# Editing a minibinder against a MarR family regulator

The target is a MarR family transcriptional regulator from Actinomycetes.

Target sequence: MGGSTTSAHDGPGQALFRFVRYWSRRSIVAGHVVDPERLAHGRDVMVTEAVQALRDRGRPTVNGVAEQLGIDQSGASRFVTQAVERGYLRKISSPSDSRQKLLDVTPDGAALVQAAHEWQEAIFAELASDFSEAEIQQFHRFMERLVAAGETSSEANADRSRP

Starting binder: SRRFTPEEIDEYLEDVKEYALSVVRYAKQKGLSEPEIIFRGAVAIDHGRSLLPDQEGAPERKRRVLRSFERELAAILRAN

All structures and outcomes here are computed predictions, not measurements.

## The binder's first helix and leading loop

Problem: Does editing the binder's Tyr12 to Met and Arg25 to Met improve predicted binding, or is it a liability?

Solution: It's a large liability, so the starting design remains the baseline. Tyr12 had rested against target Leu39 and Ala40, while Arg25 formed a salt bridge with target Asp72. The mutant cannot be placed reliably, leaving its contacts unknown.

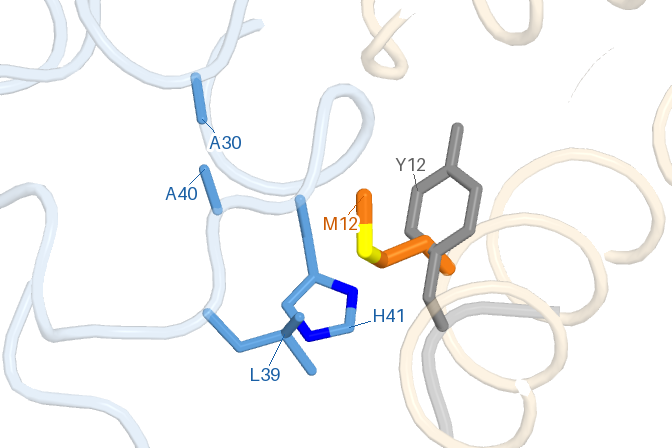
Tyr12 to Met near target Leu39 and Ala40, with the old side chain gray, the new one orange and target residues blue. Dashes in these pictures mark polar contacts in a single prediction; a bond that most other predictions lack is treated as absent in the text.

Problem: Should Glu18 to Trp with Ser22 to Gln be expected to leave binding intact, or change it?

Solution: Change it, much for the worse, with no dependable bound structure. In the baseline, Glu18 grazes target Arg78 and Phe79, and Ser22 nestles against target Ile71 while hydrogen-bonding to Asp72. Larger side chains may not fit here.

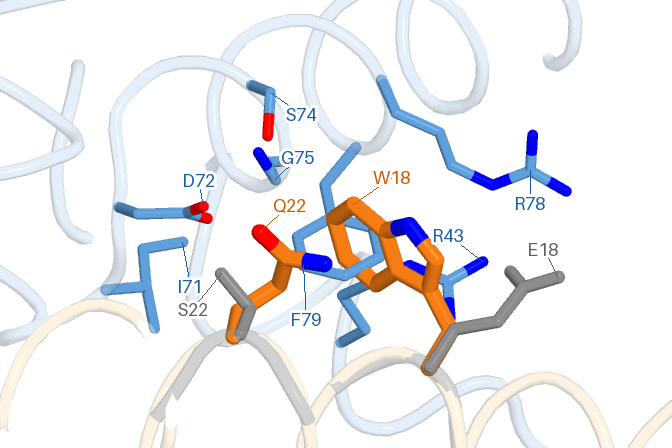
Ser22 to Gln and Glu18 to Trp, overlaid on the earlier pose near target Ile71, Asp72, Arg78 and Phe79.

Problem: Is the mutant with Glu18 to Lys and Arg25 to Lys a predicted improvement over the baseline?

Solution: No, it's on par and is not kept. Lys18 lies against target Arg78 despite their like charges, and Lys25 touches target Asp72 without the salt bridge. A new bridge from binder Lys30 to target Glu67 may compensate.

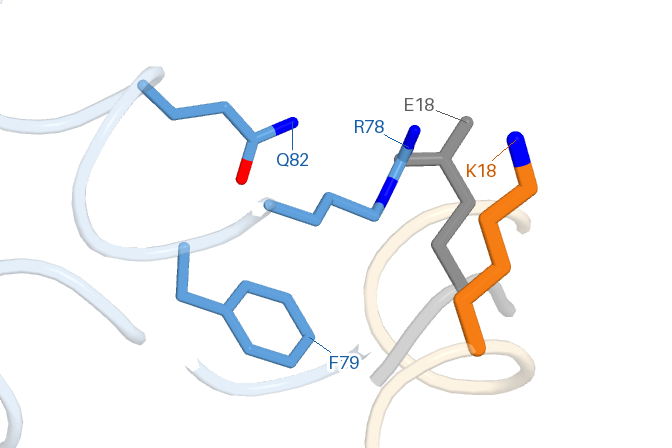
Glu18 to Lys beside target Arg78, Phe79 and Gln82.

Problem: Does the mutant with Phe4 to Ile and Arg25 to Leu outperform the baseline at modelled binding?

Solution: No, it underperforms. Ile4 only skims target Leu39, where Phe4 had packed, and uncharged Leu25 meets target Asp72 but cannot form a salt bridge. The binder also shifts, taking its Tyr19 off target Arg43.

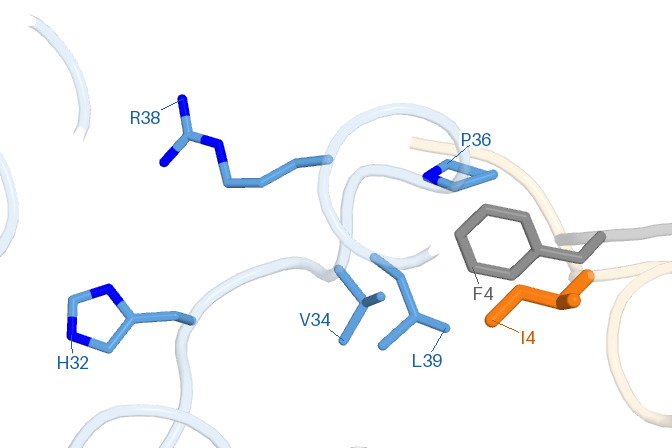
Phe4 to Ile near target Val34, Pro36 and Leu39.

Problem: Relative to the baseline, would Tyr26 to Ala with Gln29 to Phe be expected to raise or lower binding?

Solution: Lower it sharply, most likely, and no trustworthy pose emerges. Tyr26 had hydrogen-bonded to target Glu67 and covered Gly70, Ile71 and Asp72, whereas Gln29 hardly reached Asp72. Losing the tyrosine is a plausible cause, though the edits are not separated.

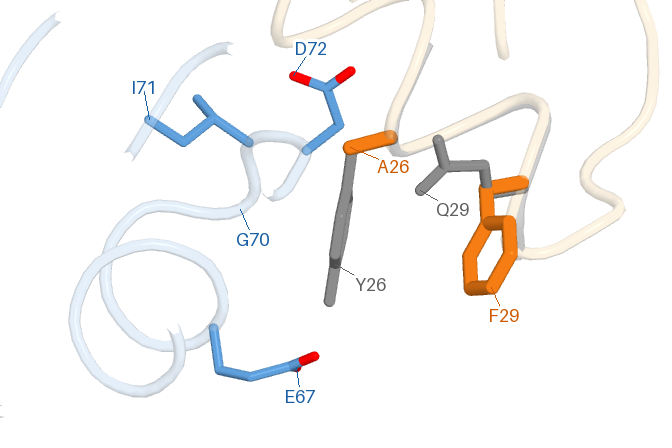
Tyr26 to Ala and Gln29 to Phe, overlaid on the earlier pose near target Glu67, Gly70, Ile71 and Asp72.

Problem: Does Ser1 to Gln with Val23 to Ile improve predicted binding, or is it a liability?

Solution: It improves predicted binding, and both edits enter the baseline. Neither residue at position 1 holds a steady contact, and Ile23, like valine, just brushes target Gly70 and Ile71. The binder shifts, and its Ser22 keeps only the backbone-to-backbone hydrogen bond with target Asp72. These contacts don't explain the gain.

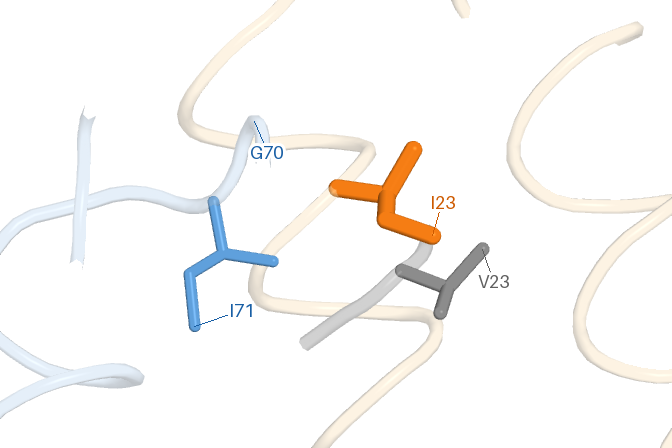
Val23 to Ile beside target Gly70 and Ile71.

## Around the target's Ser24, Pro36 and Leu39

Problem: Should Glu8 to Asn with His47 to Arg be expected to leave binding intact, or change it?

Solution: Change it, greatly for the worse. Asn8 gains contact with target Pro36, and Arg47, on the second helix, presses against target Ser24, which histidine only grazed. Binder Tyr19, however, leaves target Arg43, a loss that may outweigh those additions.

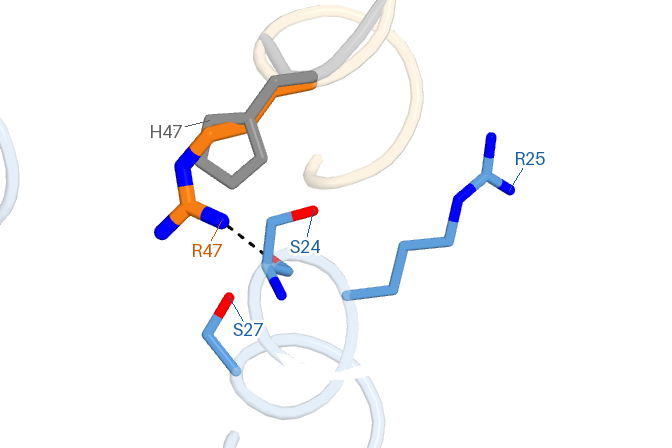
His47 to Arg near target Ser24, Arg25 and Ser27, with the old binder overlaid on the new pose.

Problem: Is the mutant with Phe4 to Met and Leu73 to Gln a predicted improvement over the baseline?

Solution: Yes, an improvement, and both edits carry forward. Met4 keeps phenylalanine's contact with target Leu39 and adds Pro36, perhaps because a flexible chain molds to this nonpolar patch. Binder His47 also settles back against target Ser24. Position 73, on the third helix, has no steady contact before or after, but may share the credit.

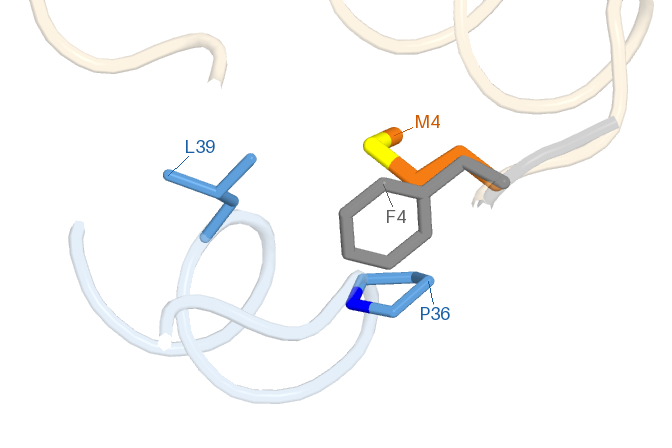
Phe4 to Met near target Pro36 and Leu39, with the old binder overlaid on the new pose.

Problem: Does the mutant with Met4 to Tyr and Tyr12 to Val outperform the baseline at modelled binding?

Solution: No, it underperforms badly. Tyr4 trades target Pro36 and Leu39 for Val33, hydrogen-bonding to its backbone. The smaller Val12 still reaches target Leu39, but binder Tyr19 loses target Arg43. The new bond apparently cannot repay the lost packing.

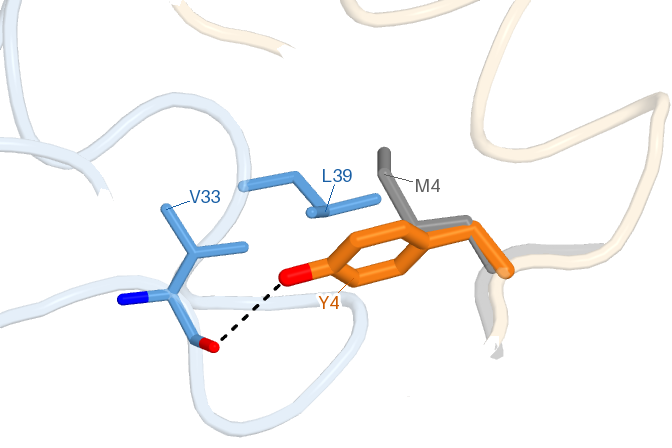
Met4 to Tyr near target Val33 and Leu39, with the old binder overlaid on the new pose.

Problem: Would Met4 to Phe with Asp15 to Glu be expected to raise or lower binding?

Solution: Lower it greatly, most likely. Phe4 retains target Pro36 and Leu39 and adds Asp35, but the binder shifts, and Glu15 lacks aspartate's salt bridge with target Arg43. Since the charge is unchanged, side-chain length may matter.

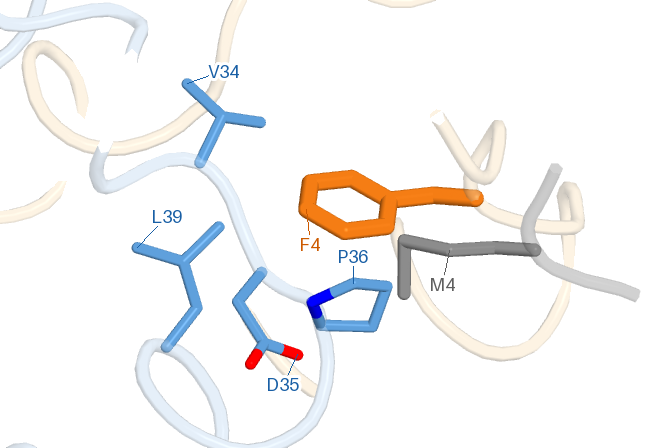
Met4 to Phe beside target Asp35, Pro36 and Leu39.

## Charged positions on the binder's helices

Problem: Does Glu8 to Asp with Arg25 to Asp improve predicted binding, or is it a liability?

Solution: It's a severe liability, leaving the binder's placement uncertain. Glu8 had no lasting contact, but Arg25 paired with target Asp72 and hydrogen-bonded to Ser74. An aspartate there probably repels Asp72.

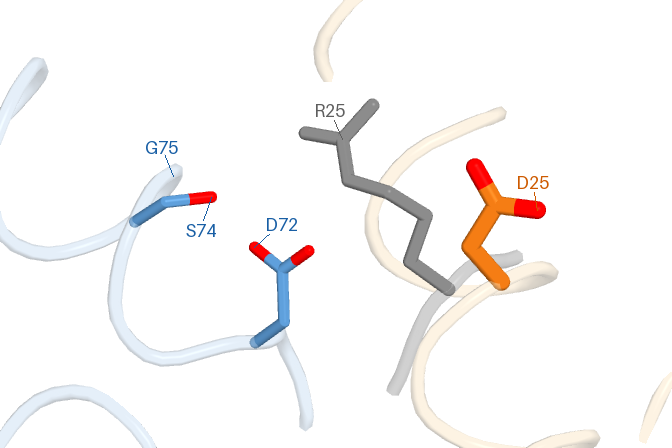
Arg25 to Asp near target Asp72, Ser74 and Gly75.

Problem: Should the binder edits Glu11 to Ala and Arg67 to Glu be expected to leave binding intact, or change it?

Solution: Change it for the better, and both join the baseline. These positions, on the first and third helices, make no steady target contact in either form. The benefit may be indirect, since binder Glu18 now rests on target Phe79, and binder Leu51 on target Leu39.

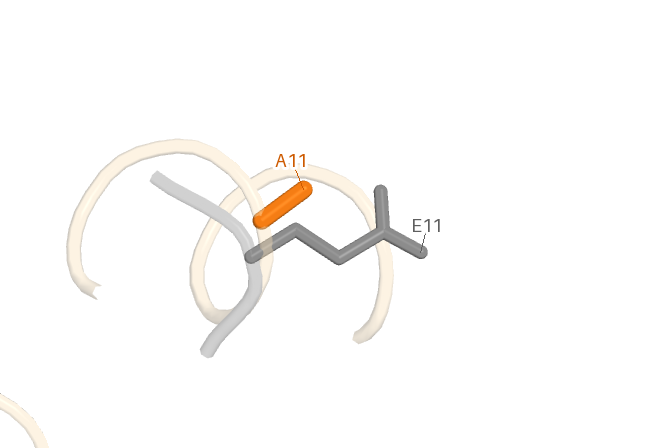
Glu11 to Ala, with no target residue near enough to draw.

## Around the target's Glu37, Met46 and Ile71

Problem: Is the mutant with Arg2 to Gln and Tyr19 to Phe a predicted improvement over the baseline?

Solution: No, it's a large step backward. Phe19 preserves tyrosine's contacts with target Arg43, Met46, Ile71 and Phe79. Gln2 loses arginine's packing against target Pro36 and its salt bridge with Glu37, and neighboring loop contacts also go. This points toward the loop, although the missing hydroxyl could contribute.

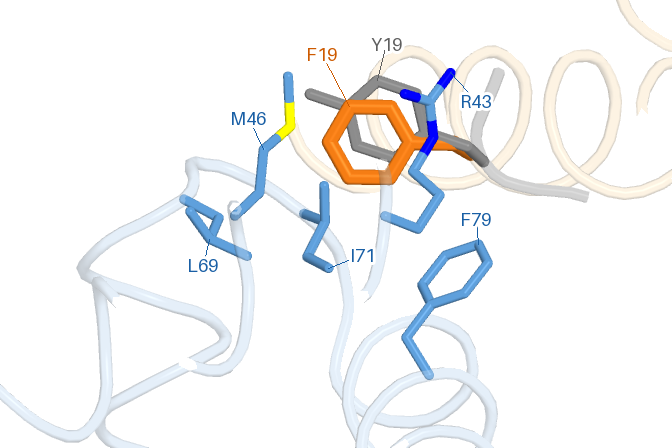
Tyr19 to Phe among target Arg43, Met46, Ile71 and Phe79.

Problem: Does the mutant with Arg2 to Glu and Leu52 to Met outperform the baseline at modelled binding?

Solution: No, it falls far short. Glu2 meets target Val33 instead of Pro36 and Glu37, plausibly because two acids repel. Met52, in a loop, engages target Leu39 more fully than leucine did, but binder Leu51 loses that contact.

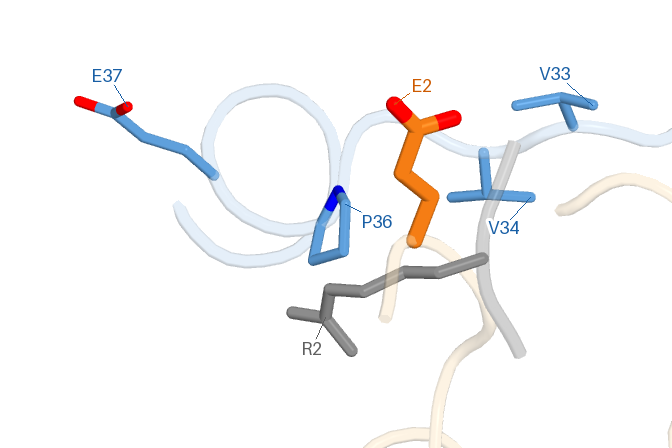
Arg2 to Glu near target Val33, Pro36 and Glu37.

Problem: Would Val16 to Trp with Tyr26 to His be expected to raise or lower binding?

Solution: Lower it by a wide margin, most likely. Val16 scarcely reached target Arg43, whereas Trp16 lies against it and Met46. His26 still covers target Gly70 through Asp72 but lacks the hydrogen bond to Glu67. Either that loss or crowding by tryptophan could be responsible.

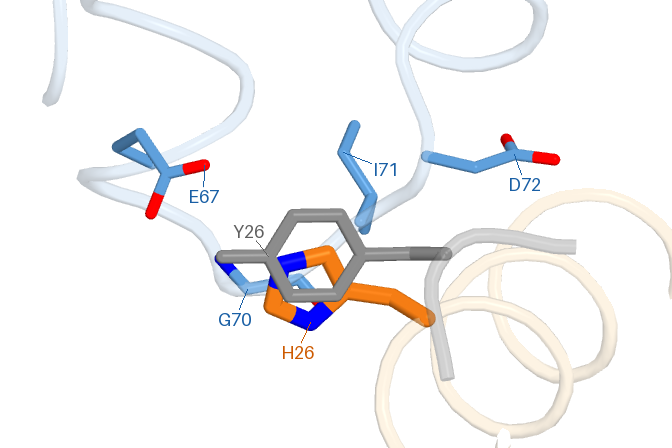
Tyr26 to His beside target Glu67, Gly70, Ile71 and Asp72.

Problem: Does Tyr19 to Trp with Arg25 to Trp improve predicted binding, or is it a liability?

Solution: It's a major liability. Trp19 keeps tyrosine's partners and adds target Val47 and Leu69, but Trp25 forfeits the polar links to target Asp72 and Ser74. The binder shifts, perhaps to accommodate the bulk, and its Arg2 loses target Pro36 and Glu37.

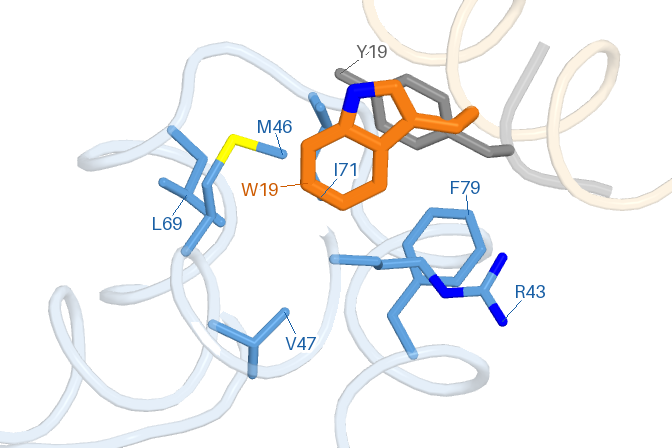
Tyr19 to Trp among target Arg43, Met46, Val47, Leu69, Ile71 and Phe79.

## The whole interface

The best design combines Ser1 to Gln, Phe4 to Met, Glu11 to Ala, Val23 to Ile, Arg67 to Glu and Leu73 to Gln. It has a confidently modelled interface and is predicted to bind far better than the start.

Final binder: QRRMTPEEIDAYLEDVKEYALSIVRYAKQKGLSEPEIIFRGAVAIDHGRSLLPDQEGAPERKRRVLESFEREQAAILRAN

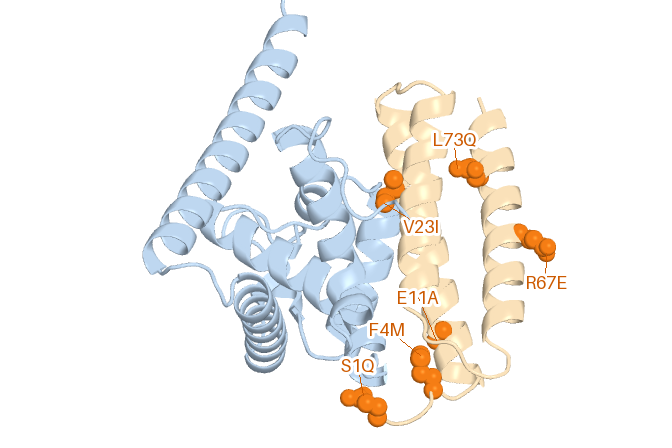
The final complex, with the target pale blue, the binder pale orange and side chains that differ from the start as orange spheres.

The predictions favor an interface carried by the binder's first helix. It offers a short acid at position 15 for target Arg43, and tyrosines at 12 for target Leu39, at 19 for target Met46, Ile71 and Phe79, and at 26 for target Glu67 and the Gly70 loop. A small residue at 22 and a positive one at 25 suit target Asp72. In the leading loop, the predictions prefer arginine at 2 for target Glu37 and a flexible, nonpolar methionine at 4 for target Pro36 and Leu39.

Because the edits come in pairs, each preference is an inference. The predictions argue against removing the positive charge at binder positions 2 or 25, lengthening Asp15, replacing the three tyrosines, or crowding the first helix with tryptophan, even where it adds contacts.